Interviewer: The target is a bacterial DUF190 domain-containing protein: MKIQKIKNYYKSMSKTKPDKLLVLFEDLAEKMNINIVQGKGDFQGGMCSVNDESYIVLNKLKPVDQRLAVLVREFSRLNLKNIFVQPILREYISNTQQELL

The starting antibody Fv, numbered sequentially along each chain, is: VH: EVQLVQSGAEVKKPGSSVKVSCKASGGTSSSPLLSWVRQAPGQGLEWMGVILLGVGVTDYAQKFQGRVTITADESTSTAYMELSSLRSEDTAVYYCARKISNKSPKRLDYWGQGTLVTVSS VL: NFMLTQPHSVSESPGKTVTISCTRSSGSIGSGPIQWYQQRPGSAPTTVIYRNNERPSGVPDRFSGSIDSSSNSASLTISGLKTEDEADYYCQSSDLLSGQMVFGGGTKLTVL

Co-folded model of the target and the binder:
Amino acid sequence: MKIQKIKNYYKSMSKTKPDKLLVLFEDLAEKMNINIVQGKGDFQGGMCSVNDESYIVLNKLKPVDQRLAVLVREFSRLNLKNIFVQPILREYISNTQQELL
Amino acid sequence: EVQLVQSGAEVKKPGSSVKVSCKASGGTSSSPLLSWVRQAPGQGLEWMGVILLGVGVTDYAQKFQGRVTITADESTSTAYMELSSLRSEDTAVYYCARKISNKSPKRLDYWGQGTLVTVSS
Amino acid sequence: NFMLTQPHSVSESPGKTVTISCTRSSGSIGSGPIQWYQQRPGSAPTTVIYRNNERPSGVPDRFSGSIDSSSNSASLTISGLKTEDEADYYCQSSDLLSGQMVFGGGTKLTVL
């Protein structure tokens, strides 16, 4: 049973398309009053504050996997207490926290 | 209340460039995201690009990539849209617009009054 | 990228209900929030619906929005139609992968 849950977990992660993950992150950002903005340039991307509003800036010249990694990193640094987070996103955030430890 | 005041109408020759300004005045509750949208006579709305004010990150519609440049001058609260290599089909009213802030309760988007650019030979 | 297709025109009598459709050509209608703009002649557009079904302050509750996954479309519904509702209406969405904004072609509403 525990082994089957682990296998199902990895299958779910590996089958989730990047565009679906972006939609889920947009929904999460909206709940937290964070604006996701995409642009082109020579920058890595990340969170910033403008006029007391929070922004996550993504670089469109980077692959979608790198843009998703920026989102996972930034949300992993936030207080998600009392915020519903789609289970698949919480899995990605948890995996990133384990890698950083 | 935020107001967006745009520069006046312009008549341009094909092959030239135009630079339209959009000055913000009033409150500061609007989002720092500012878009440029155009409307040819009798036609619909067409998105041209966006700038994140304060940070300066921009993005452009694929159709205009290479011809449009959006900038801002923070000291004058003014954004600019410059369109180069003008053609007759670029004749349109050009609008600047700022989105409603997610932190503001149910406020309308703010649109400038529009700037007519006529490209004639 | 995708297109948003609207009927070119619709008409209805005062007091009745009209629905304006907005169909997405590829990808799911639910992939990005839908805004609706009203544009009266000679004026800049104004927002009447954002995030699919939310109204800005000052927009009457007879304006409502919805999405339908089965037809891959969004709808603007105006009940209790008034002559001042006569305008052009545009739907708008964004491609979340590219960040591009897309407008529908617009619908002219005539109130007879």

Designer: Every structure and binding outcome here is predicted rather than measured.

Interviewer: VH L52 rests against target Y55. Does predicted binding rise after VH L52->V?

Designer: No, it falls sharply. The candidate has no reliable predicted placement, so its contacts cannot be read. Valine is shorter and branches closer to the backbone, which may spoil the fit against the tyrosine ring. Leucine stays.

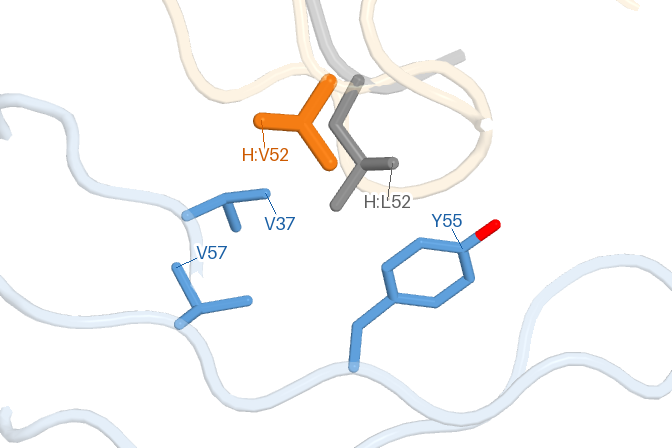
VH L52->V beside target V37, Y55 and V57, with the old side chain gray, the new one orange and target residues blue. Throughout, dashed lines are the polar contacts of just the one model drawn; a bond that most other predictions lack is treated as absent in the text.

Interviewer: VL L96 touches target V23 and E26, and its backbone hydrogen-bonds to target Q38. Is VL L96->S affinity-enhancing, affinity-reducing or neutral?

Designer: Affinity-enhancing in the prediction, and it becomes the baseline. Serine keeps the backbone bond and sits against target L22 and V23, while VL L97 gains contact with target V64. A smaller side chain probably lets this CDR-L3 loop settle better against the target helix.

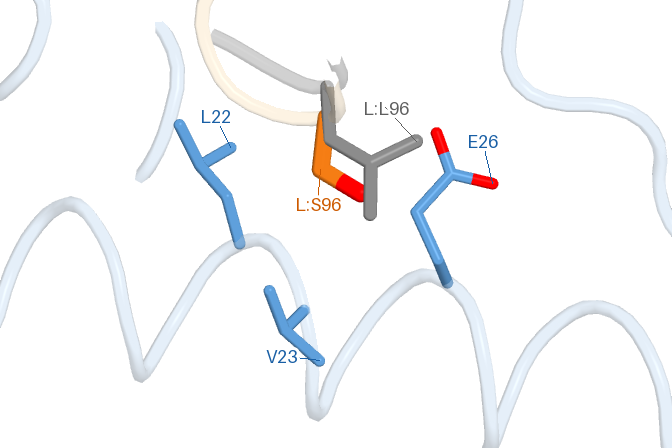
VL L96->S with target L22, V23 and E26.

Interviewer: The backbone of VL S98 hydrogen-bonds to target K60. Does VL S98->K make the association less stable?

Designer: Yes, the modelled association is less stable, so serine stays. The backbone bond survives, and the contacts do not explain the loss. A new positive charge near target K60 may be unfavorable.

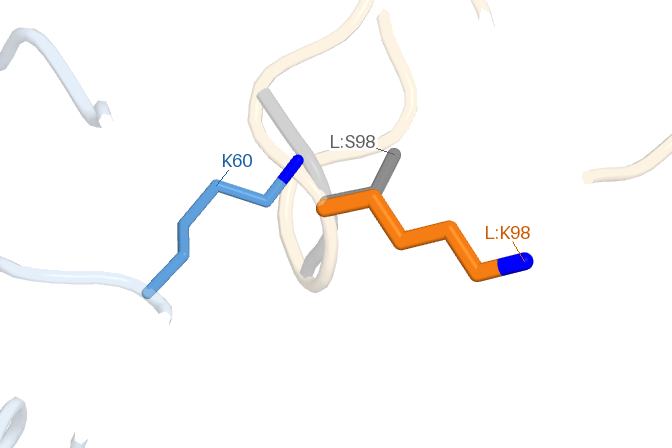
VL S98->K with target K60.

Interviewer: VL S96 now lies against target L22 and V23. Would the binder do better or worse after VL S96->H?

Designer: Worse, by prediction. Histidine keeps the backbone bond to target Q38 but touches V23 and E26, as leucine did, and VL L97 loses target V64. Two larger residues behaving alike suggests that bulk is the problem. The baseline keeps serine.

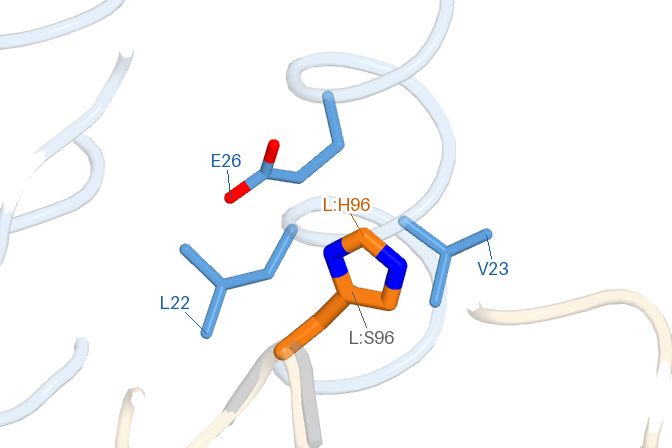
VL S96->H with target L22, V23 and E26.

Interviewer: VH L33 contacts target V37 and Y55, and VH K106 forms a salt bridge with target E26. Does predicted binding rise after VH L33->W/K106->H?

Designer: No, it drops steeply, and neither mutation is kept. Tryptophan only grazes target I36 and Y55, and histidine makes no lasting contact, although VL S96 gains a hydrogen bond to target E26. Losing the hydrophobic fit, the charge pair or both could be responsible.

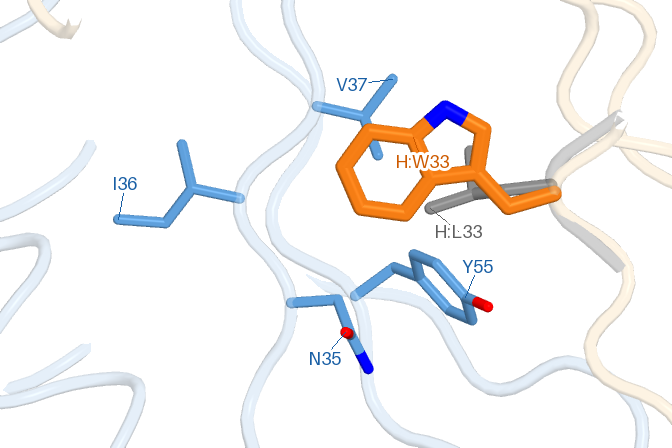
VH L33->W with target N35, I36, V37 and Y55.

Interviewer: In CDR-H2, VH L53 just brushes target V50, while VH V57 meets target F43 and V57. How would you classify VH L53->T/V57->Y?

Designer: As strongly affinity-reducing in the prediction, so the baseline stands. Both new residues keep the same partners, but VH L33 loses its packing against target Y55. The larger tyrosine may shift the hydrophobic surfaces out of alignment, though the threonine could also contribute.

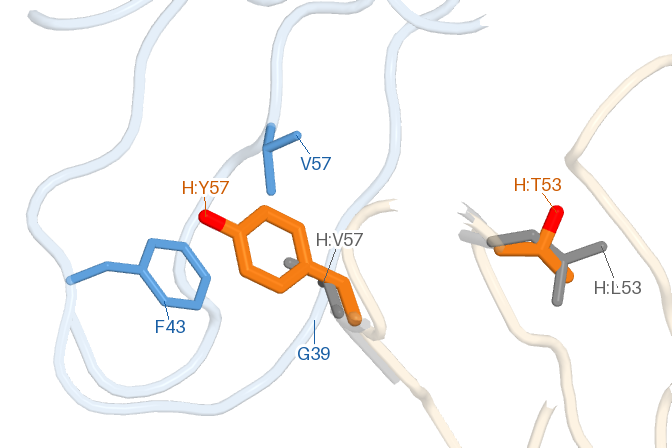
VH L53->T/V57->Y with target G39, F43 and V57.

Interviewer: VL S31, in CDR-L1, touches target V23. Does VL S31->D destabilize the association?

Designer: No, it is predicted to become more stable, and this is the new baseline. Aspartate keeps that contact and adds a salt bridge to target K20 on the same helix. The charge pair likely explains the gain, which comes even though VL L97 loses target V64.

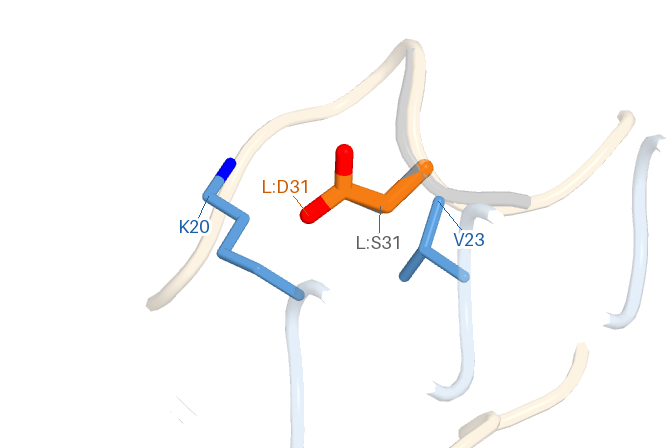
VL S31->D with target K20 and V23.

Interviewer: In CDR-H3, VH S101 hardly reaches target E53, and VH P105 has no steady partner. Is binding better or worse after VH S101->K/P105->T?

Designer: Better, as computed, and both mutations join the baseline. Lysine lies along target N51 and E53 and hydrogen-bonds to the N51 backbone. Threonine hydrogen-bonds to target E30, while VH N102 loses its packing against target E53. Both new side chains can donate hydrogen bonds, which plausibly suits this acidic surface, but neither can be credited alone.

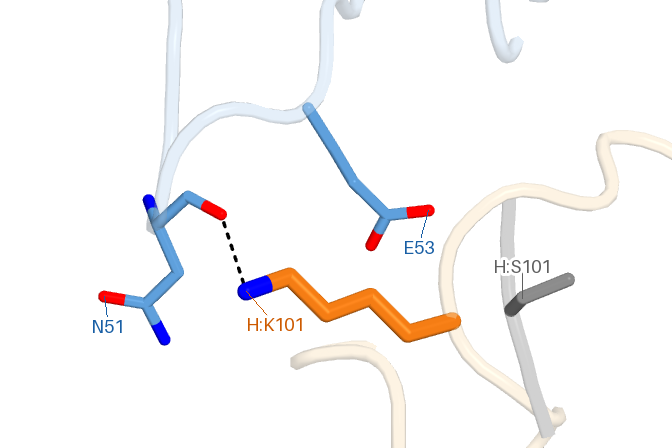
VH S101->K with target N51 and E53.

Interviewer: VH N102 hydrogen-bonds through its backbone to target E53. Does predicted binding rise after VH N102->P?

Designer: No, it falls, and asparagine stays. Proline only skims target N33 and E53, and the bond is gone. Proline has no backbone amide hydrogen to donate and restricts the loop's shape, either of which could explain the loss.

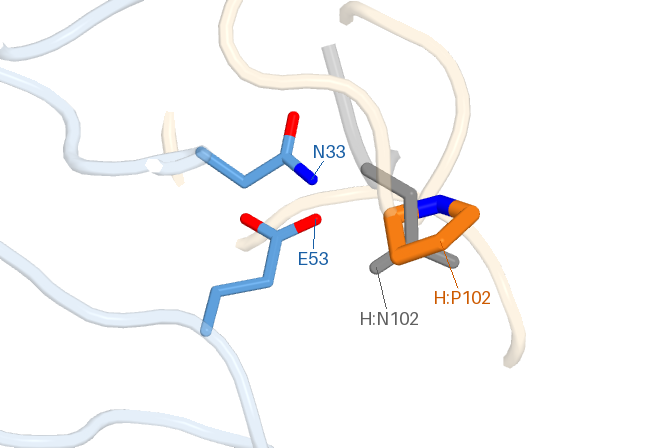
VH N102->P with target N33 and E53.

Interviewer: VH S104 sits against target N35. Does VH S104->A enhance affinity, reduce it or count as neutral?

Designer: It is predicted to be neutral, so the baseline is unchanged. Alanine contacts target E30 and N33, and the backbones of VH A104 and N102 both hydrogen-bond to N33. The loop seems to trade one set of contacts for another of similar worth.

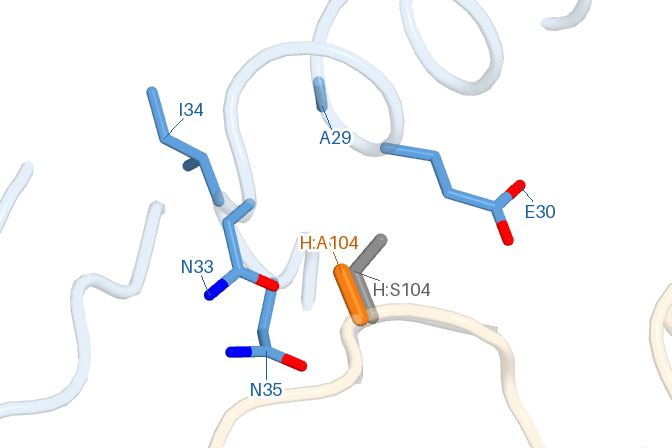
VH S104->A with target A29, E30, N33, I34 and N35.

Interviewer: VL S96 contacts target L22, V23 and Q38, and VL G99 lightly touches Q38. Does VL S96->G/G99->R make the association less stable?

Designer: Yes, far less stable in the prediction, and the pair is dropped. No dependable bound arrangement emerges, so any reason is tentative. Glycine may loosen the loop, or arginine may not fit where there was no side chain.

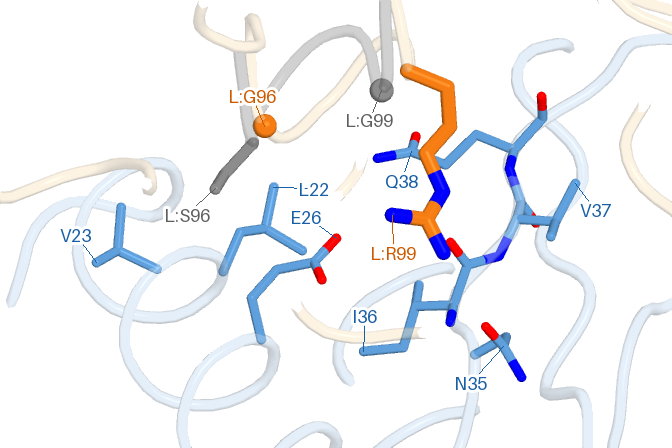
VL S96->G/G99->R laid onto the baseline's pose, near target L22, V23, E26 and Q38.

Interviewer: VH D59 touches target G39 and forms a salt bridge with target K60, which also bonds to the VL S98 backbone. Would binding be better or worse after VH D59->E/VL S98->W?

Designer: Much worse, by prediction, so neither is kept. Glutamate retains the salt bridge but loses target G39. Tryptophan spreads over target L22, E26, I36, Q38 and L58 and hydrogen-bonds to E26, yet its backbone bond to K60 is absent. VH K106 also loses its bond to the target I36 backbone. Making room for the ring may disrupt more than it adds, though glutamate could share the blame.

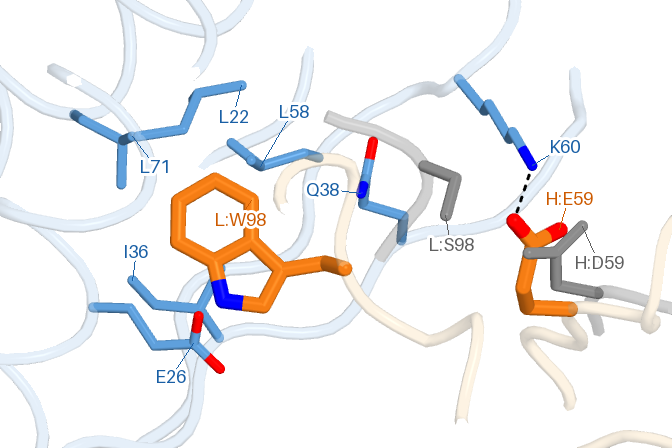
VH D59->E/VL S98->W, with the old binder laid onto the new pose, near target L22, E26, I36, Q38, L58 and K60.

Interviewer: VH L52 contacts target Y55, and VH T58 pairs backbone to backbone with target K40. Does predicted binding rise after VH L52->F/T58->R?

Designer: No, it falls, and the baseline holds. Arginine keeps the backbone bond, phenylalanine reaches target V37, V50, Y55 and V57, and VH T105 gains target N35. However, VH S31 loses its hydrogen bond to target E53, VH L33 its packing against target Y55, and VH K106 its bond to target I36. The ring may displace its neighbors, but its effect cannot be separated from arginine's.

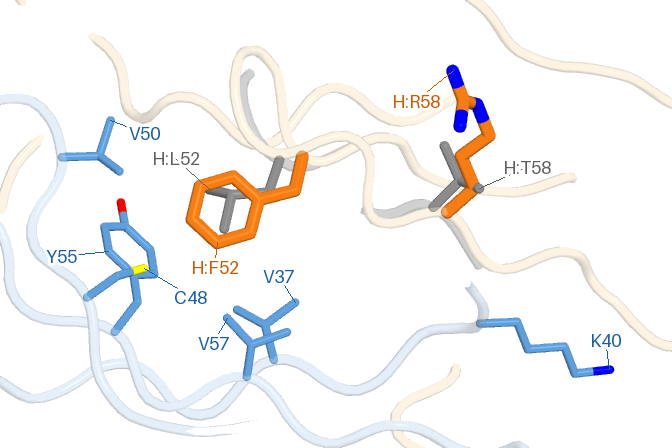
VH L52->F/T58->R with target V37, K40, V50, Y55 and V57.

Interviewer: Returning to VH N102 and its backbone bond to target E53, how would you classify VH N102->H?

Designer: Neutral for computed affinity, so asparagine remains. Histidine keeps the bond and adds contact with target D52. Taken with the proline result, this suggests that the backbone matters more here than the side chain.

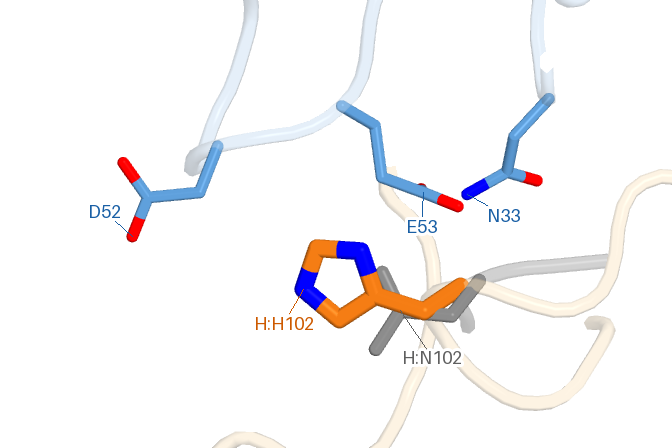
VH N102->H with target N33, D52 and E53.

Interviewer: VH S104 still rests on target N35. Does VH S104->Q make the association less stable?

Designer: No, predicted stability is about the same, and serine stays. Glutamine contacts target E30 and N35 and hydrogen-bonds to the backbone of I34 and N35. Those bonds may only repay the cost of ordering a flexible polar side chain and removing its water.

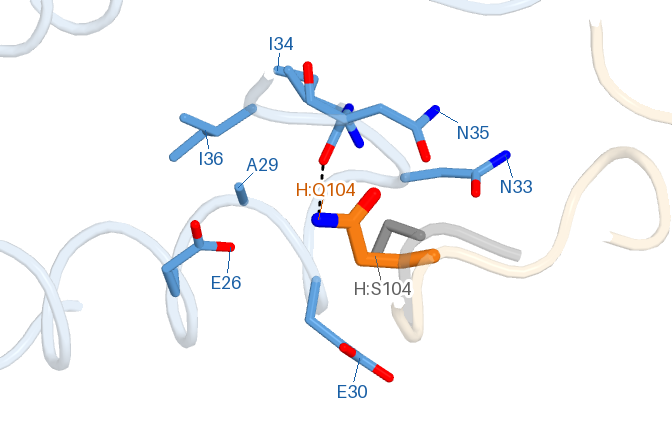
VH S104->Q with target E30, N33, I34 and N35.

Interviewer: In the current baseline, VH L52 still leans on target Y55. Would this binder do better or worse after VH L52->V?

Designer: Worse, according to the prediction, so leucine is retained. This time valine has a modelled position, touching target V37 and Y55, and those contacts do not explain the decline. The mutations adopted elsewhere may cushion a loss that was larger in the starting design.

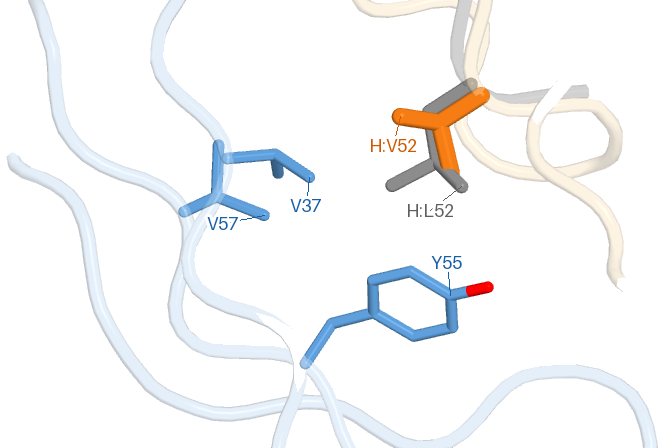
VH L52->V with target V37, Y55 and V57.

Interviewer: Which candidate is best overall?

Designer: The one carrying VH S101->K/P105->T and VL S31->D/L96->S. It is predicted to bind far better than the start, with a confidently modelled interface: VH: EVQLVQSGAEVKKPGSSVKVSCKASGGTSSSPLLSWVRQAPGQGLEWMGVILLGVGVTDYAQKFQGRVTITADESTSTAYMELSSLRSEDTAVYYCARKIKNKSTKRLDYWGQGTLVTVSS VL: NFMLTQPHSVSESPGKTVTISCTRSSGSIGDGPIQWYQQRPGSAPTTVIYRNNERPSGVPDRFSGSIDSSSNSASLTISGLKTEDEADYYCQSSDSLSGQMVFGGGTKLTVL

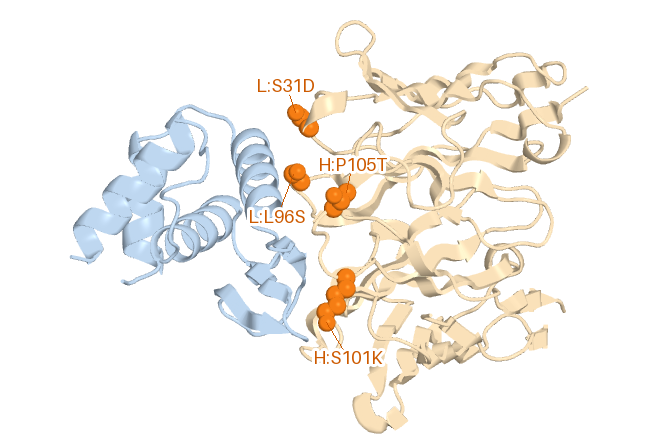
The whole final complex, with the target pale blue, the binder pale orange and side chains that differ from the start as orange spheres.

Interviewer: What does this target want from a binder?

Designer: The predictions favor moderately sized hydrophobic side chains over the target patch formed by V37, F43, V50, Y55 and V57. VH P32, L33, L52 and V57 supply them, with leucine preferred to valine at VH 52.

Elsewhere they favor complementary charges: VL D31 for target K20, VH D59 for target K60, VH K106 for target E26, VL R51 for target E30, and VH K99 for target E53. VH K101 and T105, favored as a pair, add hydrogen bonds to target N51 and E30.

They also favor preserving the backbone hydrogen bonds from VH T58, VH N102 and VL 96 to 98, with serine at VL 96 and 98. VH 104 tolerates alanine or glutamine, and VH 102 tolerates histidine.

The predictions argue against proline at VH 102, bulk at VL 96 and lysine at VL 98. Candidates with large aromatics at VH 33, 52 or 57 or VL 98 also fare worse, though each carries a second mutation. Extra contacts at one position appear to be worth little when established ones are lost around it.